Minibinder variants against the acyl-CoA thioesterase YbgC

The target is the acyl-CoA thioesterase YbgC from Hyphomicrobiales.

Target sequence: MADAHAISVRVYYEDTDFSGVVYHASYLRFMERGRTELIRDLGIEQRELFDGDAALGFAVRRMLIDFVRPAVMDDLLTIETKPTLARGATMELDQRILRGEEVLVTAQVKVACVGGGKARRIPDVLRHRLGLEIL

Starting binder sequence: GPDDFEALNRVLGANGLTLSEFILRALRVVFPPEESYNSKLIIDFGLDEDGRATVIVEFTPPNRTVRFDSLDALLAAMRQ

Predicted starting complex, target first:
């Protein structure tokens, strides 16, 4: 959907094996960056959300990943992120990695909101700015 | 339980890895690269009744499904 948050990532050899094919673990780094940049773009200062004792973070609780086609050295990838549900301390997101119109990887991701290494309820300001629909 | 999971994440983070990335590297050792696409992966991090961290990994390359019900099970498969 055109309303999904997106970032661009250029593939470099550090992201790939010796033949220039992106490591599967690198896709996770790209997707994590996409989630981080989504939160950054909401304009909330992370380090102030938990009374200054810890920055807002997210820990993966579950991932379902479809690896469809490989990315290679020098590809310009689009990392799309769409939050789909927020409930208590957890949030669910759909993510895709594209090369042009071609979908390479899709993921359903469930993360827990953390601060100071402990699970925390998702702050109300975050839920509000995400505009999440409660189902 | 929760302290053990957090301690593991700190050790992996000091080495530049998340736990999910470590699992993906382990799977690459266990499965040949040609089984890496047209495939699905489920990673589920949880807690048992005693509060200890659990990991379930289910990998579905074309034509089969393989499941590991613990990190120890995945690590054991890497030694084969």
């Amino acid at each position: 959907m055109a309303d999904a948050h997106a970032i661009s990532v250029r593939v470099y050899y550090e992201d790939t094996d010796f033949s220039g094919v992106v490591y599967h673990a690198s896709y996770l780094r790209f997707m994590e960056r996409g989630r981080t940049e989504l939160i950054r773009d909401l304009g909330i200062e992370q380090r102030e959300l938990f009374d200054g004792d810890a920055a807002l973070g997210f820990a993966v609780r579950r991932m379902l990943i479809d690896f469809v086609r490989p990315a290679v050295m020098d590809d310009l990838l689009t990392i799309e992120t769409k939050p789909t549900l927020a409930r208590g301390a957890t949030m669910e997101l759909d993510q895709r990695i594209l090369r042009g119109e071609e979908v390479l990887v899709t993921a359903q991701v469930k993360v827990a909101c953390v601060g100071g290494g402990k699970a925390r309820r998702i702050p109300d300001v975050l839920r509000h700015r995400l505009g999440l629909e409660i189902l | 339980g929760p302290d053990d999971f957090e301690a593991l994440n700190r050790v992996l983070g000091a080495n530049g890895l998340t736990l999910s990335e470590f699992i993906l590297r382990a799977l690459r050792v266990v499965f040949p690269p040609e089984e890496s696409y047209n495939s699905k992966l489920i990673i589920d991090f949880g807690l048992d009744e005693d509060g200890r961290a659990t990991v379930i990994v289910e990998f579905t390359p074309p034509n089969r499904t393989v499941r590991f019900d613990s990190l120890d099970a995945l690590l054991a498969a890497m030694r084969q």

All structures here are predicted, and the binding outcomes are computed from them rather than measured.

The starting binder is the first template, the running best on which edits are made. In the L41R/I42L design, predicted recognition of the target is far poorer. In the template's first strand, L41 pairs backbones with target I65 and rests against target I65 and F67, while binder I42 touches target L64. The variant has no reliable placement. A charge on that hydrophobic patch is a likely cause, though the edits are not separated.

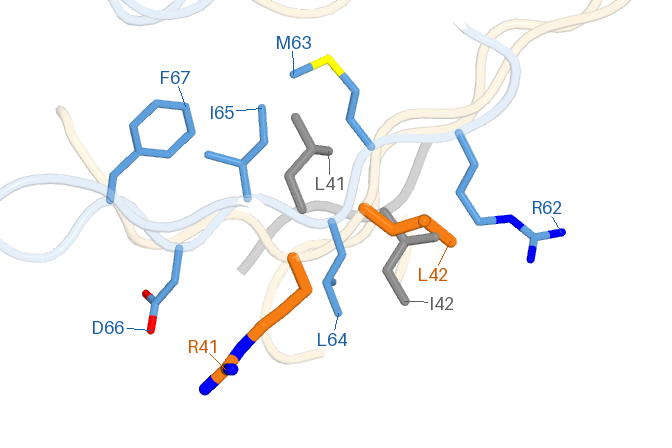
L41R/I42L near target L64, I65 and F67, with old side chains gray, new ones orange and target residues blue. In every panel, a dashed line is a polar contact in that particular model; the text follows the consensus of the predictions, so the two can differ.

Carrying E6D/S39N/K40R, the binder is predicted to bind worse than the template. Beforehand, binder E6 has no steady contact, S39 pairs backbones with target F67, and K40 lies against target D66. The variant does not dock convincingly, perhaps because the strand pairing is disturbed.

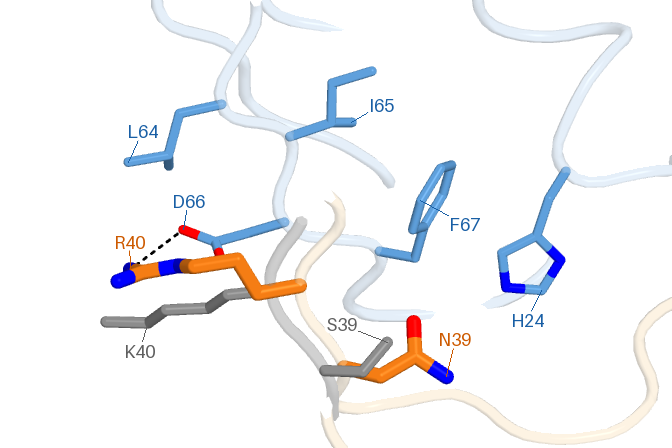
S39N/K40R near target D66 and F67.

With F31A/Y37E, predicted binding goes up sharply, and this design becomes the template. Binder F31 has no steady contact, whereas A31 touches target H24 and hydrogen-bonds to it through the backbone. Binder Y37 hydrogen-bonds to target H24 and Y27 and covers target F67 through P70, a stretch that E37 only grazes. The binder shifts, bringing its F5 onto target A59 and R61 and its L27 onto target A25, while its E21 and L24 lose some packing. Removing bulky loop rings may let it settle better, but neither edit can be credited alone.

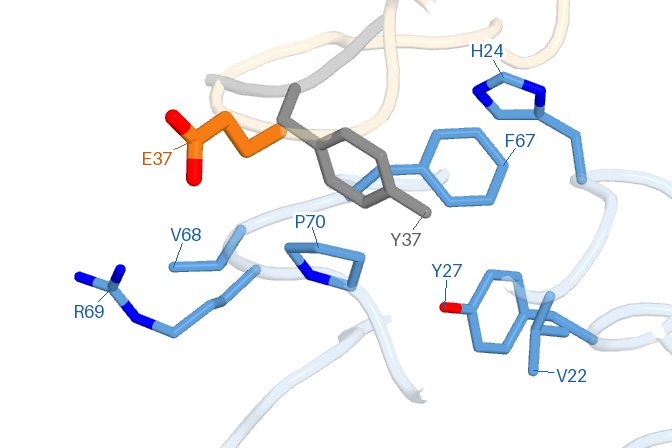
Y37E near target H24, Y27 and F67 through P70.

E6Q/S39R/D44L is predicted to reduce affinity greatly compared with the template. Before the edits, binder E6 brushes target G117 and K118, S39 pairs with and lies against target F67, and D44 touches target R62. No dependable complex emerges afterward. Arginine may be too large for the serine's place, although the other edits could contribute.

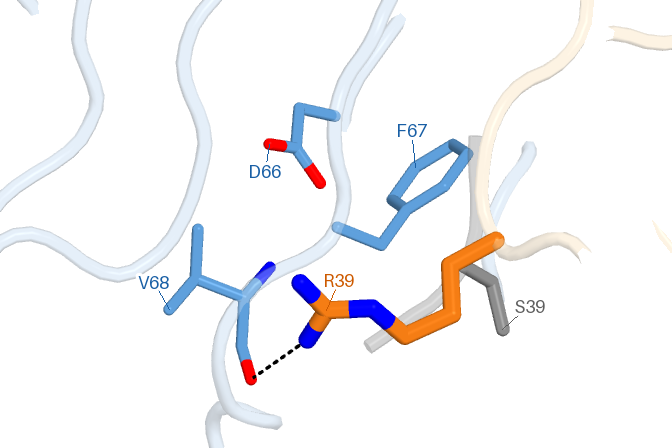
S39R near target D66, F67 and V68.

In the E6Q/S36E/F59L design, modelled recognition is far poorer. The template's E6 is peripheral, its S36 touches target P70, and its F59, on the second strand, meets target H24 and F67. The variant's position is uncertain. Losing an aromatic partner for those target rings is one plausible explanation.

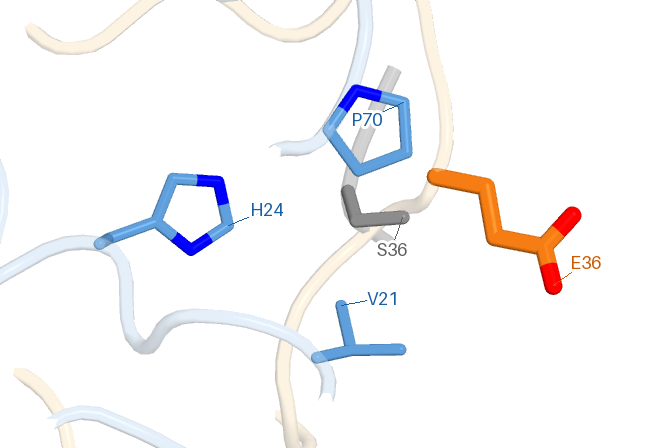
S36E near target V21, H24 and P70.

Carrying P32R, the binder is expected to bind better than the template and replaces it. Both proline and arginine at this loop position only skim target H24. Binder L27 gains contact with target H24, while binder A31 loses its hydrogen bond there and P33 leaves target D17 and Y23. These contacts do not clearly explain the gain.

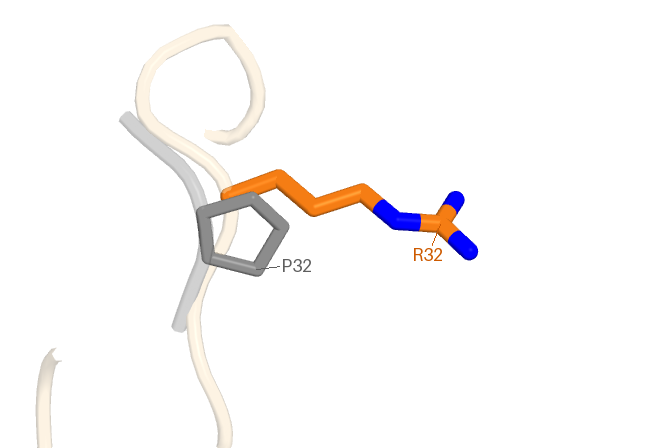
P32R, with no target residue close enough to be drawn.

With R32N/N38L/K40Q, computed binding goes down steeply. The template's R32 makes little contact, but its N38 pairs backbones with target F67 and V68, and its K40 forms a salt bridge with target D66. The variant cannot be placed with confidence. Removing that charge pair while altering the start of the strand may loosen the pairing.

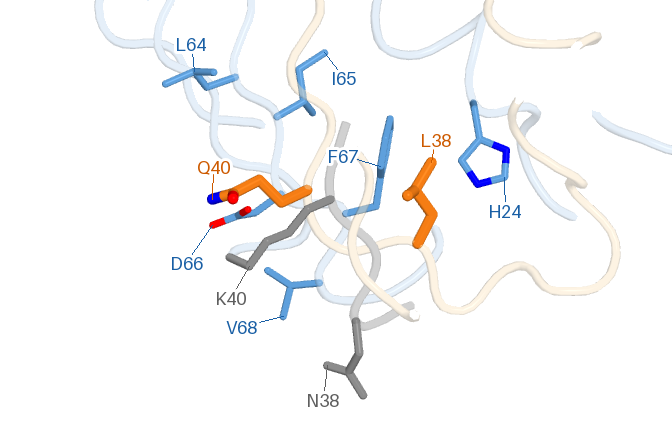
N38L/K40Q laid onto the template's pose, near target D66, F67 and V68.

D4L/S20R/L27V is predicted to enhance affinity, and this design becomes the template. In the first helix, binder L4 replaces the D4 salt bridge to target R61 with packing. In the second, binder R20 forms a salt bridge with target E32, which S20 hardly reaches, and V27 keeps the leucine's contacts with target H24, A25 and L28. Binder D3 also gains target K118 and A119, and F5 gains target A112, while binder P2 and L19 lose contacts. A better seated N-terminus may help, but the individual contributions are unresolved.

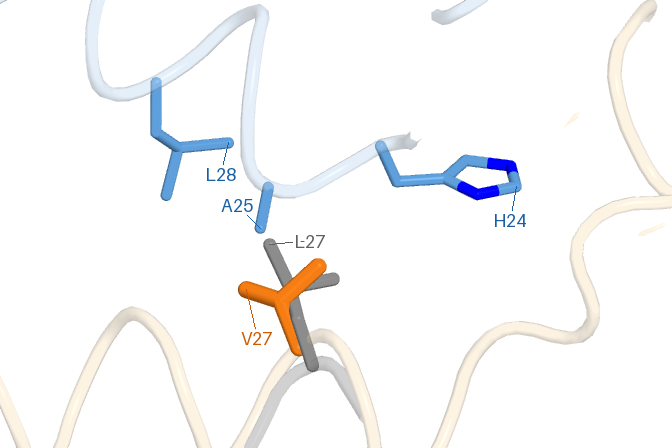
L27V near target H24, A25 and L28.

In the F5W design, predicted recognition is intact, and the template is unchanged. Binder F5 sits on target A59, A112, V114 and A119. Tryptophan keeps these and adds target V60 and R61, suggesting that this hydrophobic patch has room for a larger ring but is already well served by phenylalanine.

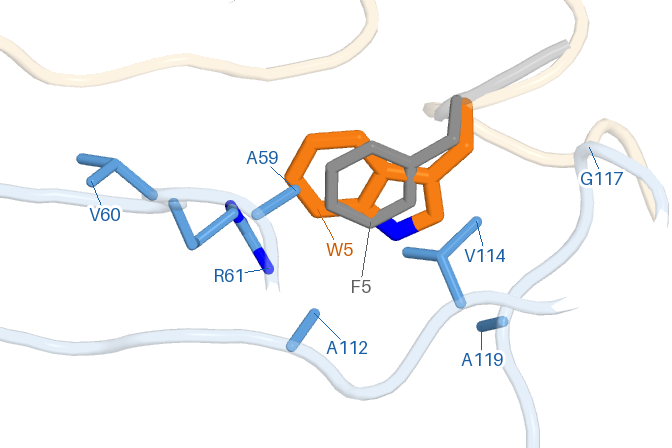
F5W near target A59, V60, R61, A112, V114 and A119.

Carrying I23Y, the binder is modelled to bind like the template, which stays. Binder I23, in the second helix, touches target V60, and tyrosine also reaches target L28. Binder L24 moves from target A25 to L28, which binder V27 leaves. The packing seems to be redistributed without net benefit.

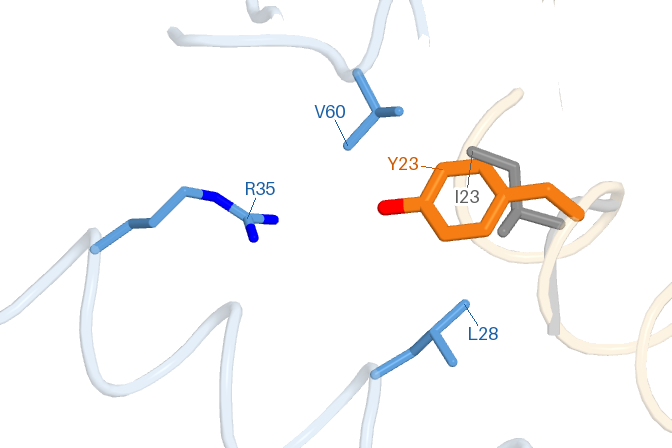
I23Y near target L28, R35 and V60.

With N9E/L24V/E35I, predicted binding goes down. Binder position 9 stays at the fringe of target G117, and binder position 35 keeps its backbone hydrogen bond to target H24. Binder L24 rests on target A25 and R29, which the shorter valine scarcely reaches, and binder V27 loses target L28. Looser packing at position 24 is a reasonable suspect, though the two charge changes may also matter.

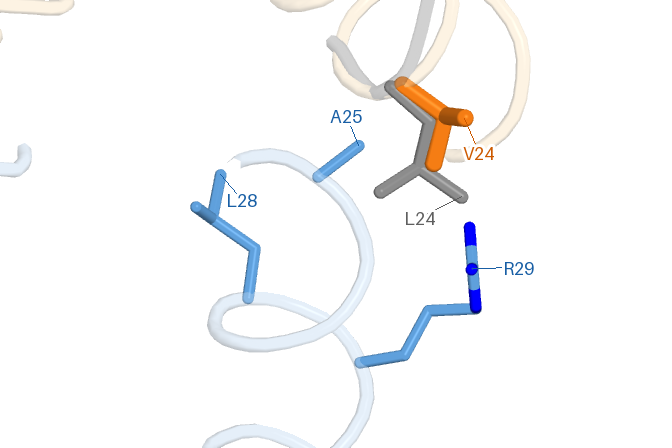
L24V near target A25, L28 and R29.

E37R/K40R is predicted to preserve affinity and is not carried forward. Binder E37 forms a salt bridge with target R69, whereas R37 puts a like charge beside it and leans on target P70. Binder R40 keeps the lysine's bridge to target D66 and takes over target L64 from binder I42. The bridge to target R69 appears dispensable, unless the new packing compensates.

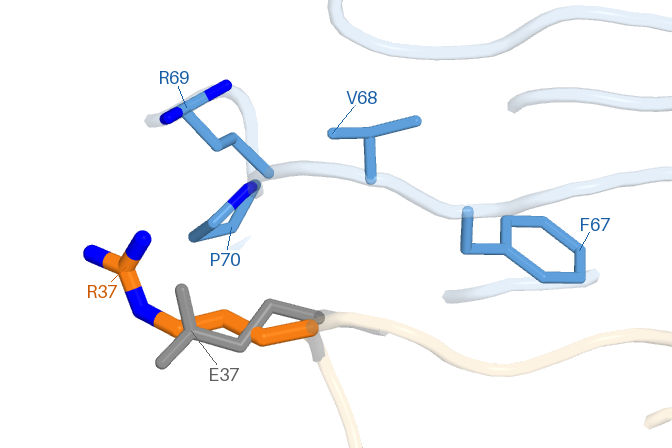
E37R near target R69 and P70.

In the E6A/I42V/I43L design, computed recognition is about the same, so the template stands. Binder E6 by now has a salt bridge with target K118; alanine loses it but keeps the backbone bond to target G117. Binder V42 still touches target L64, and L43 still pairs with target M63. Backbone bonds can survive a change of side chain, which probably explains the tolerance.

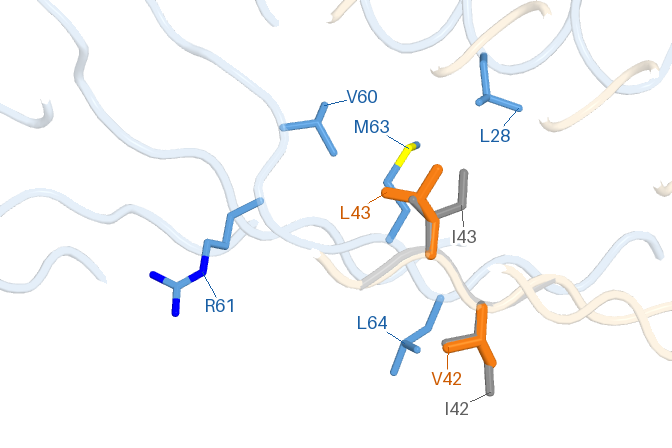
I42V/I43L near target M63 and L64.

Carrying S36T/I42V, the binder is expected to bind like the template, and the edits are not kept. Binder T36 adds target V21 to the serine's contact with target P70, V42 holds target L64 as isoleucine does, and V27 loses target L28. Adding or removing a methyl group seems to matter little at these sites.

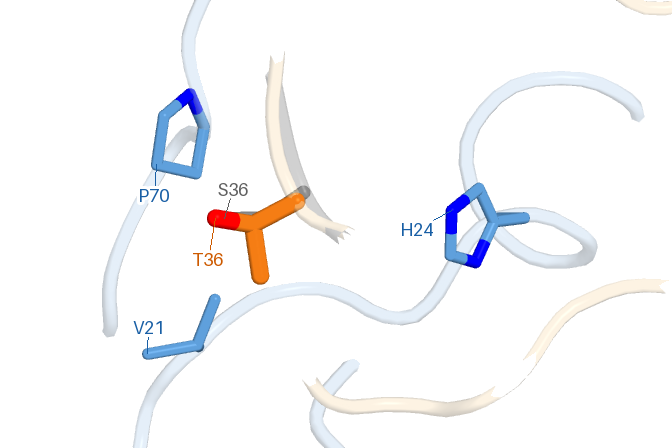
S36T near target V21, H24 and P70.

With F5Y/R20H, modelled binding stays put, as does the template. Binder Y5 keeps target A59, A112 and V114, loses A119, and hydrogen-bonds to the backbone of target V60, which binder F45 now touches. Binder H20 lies against target E32 without the arginine's salt bridge. Either these changes offset each other or each is minor.

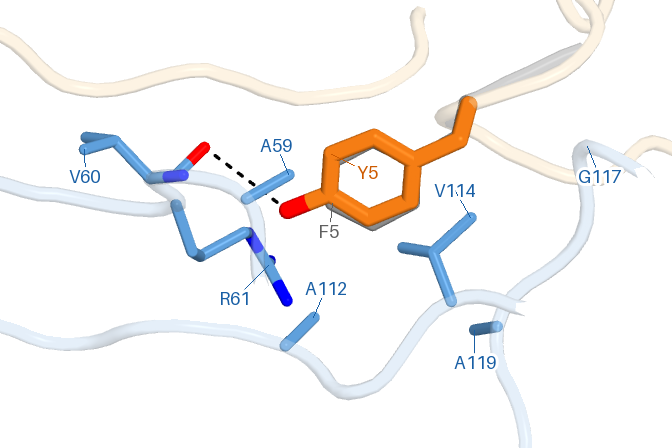
F5Y near target A59, V60, A112 and V114.

L24I/S36E is predicted to preserve affinity, leaving the template in place. Binder I24 retains the leucine's packing with target A25 and R29, unlike valine. Binder E36 keeps target P70 and adds V21, but sits near the like charge of target D17. Binder V27 loses target L28, and binder R28 and P33 lose target Y23. Tolerance of S36E here points toward F59L or E6Q in the earlier drop, though the template differs.

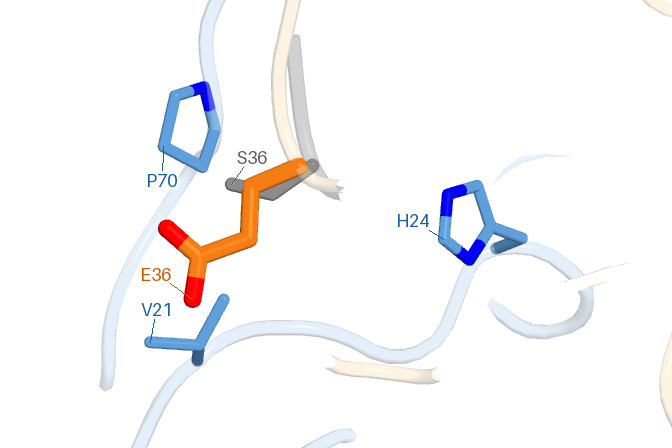
S36E beside target V21, H24 and P70.

In the E6N design, predicted recognition is intact, and the template is retained. Like alanine, asparagine gives up the glutamate's packing and salt bridge with target K118 while keeping the backbone bond to target G117. This lone edit suggests that the bridge adds little.

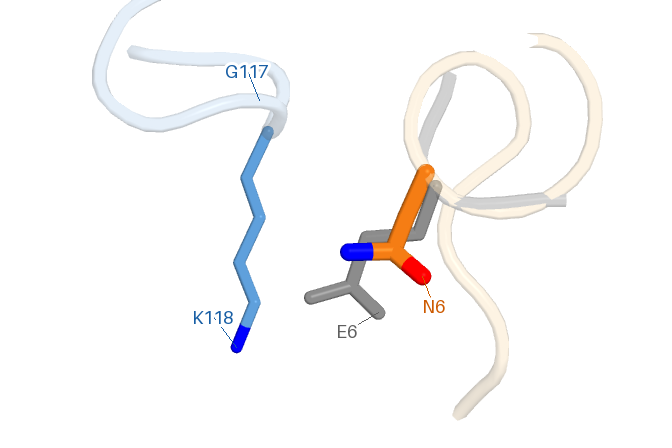
E6N near target G117 and K118.

The best design overall carries D4L/S20R/L27V/F31A/P32R/Y37E. It is predicted to bind far better than the start, with a confidently modelled interface.

Final binder sequence: GPDLFEALNRVLGANGLTLREFILRAVRVVARPEESENSKLIIDFGLDEDGRATVIVEFTPPNRTVRFDSLDALLAAMRQ

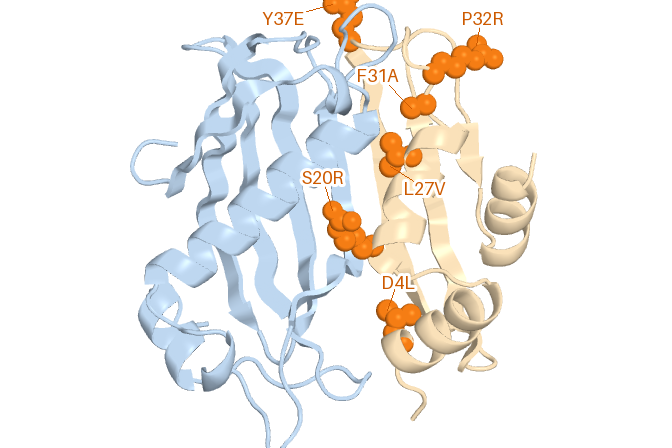
The final complex, with the target pale blue, the binder pale orange and side chains that differ from the start as orange spheres.

Against this target, the predictions favor a binder strand, residues 38 to 45, paired along target R61 to V68. They favor keeping binder N38, a small S39, a hydrophobic L41 on target I65 and F67, a positive residue at 40 facing target D66, and an aromatic F59 against target H24 and F67. These preferences are inferred from combined edits.

Around that strand, they favor an aromatic ring at binder position 5 on target A59, A112 and V114, leucine or isoleucine at binder 24 against target A25 and R29, and hydrophobic packing from binder 23 and 27. The binder loop fares better without the pair of rings at 31 and 37, and with arginine rather than proline at 32. Salt bridges from binder 6, 20 and 37 appear optional. The changes to avoid, each seen only alongside others, are a charge at binder 41, larger side chains at 39, leucine at 38, 44 or 59, a neutral residue at 40, valine at 24 and possibly glutamine at 6.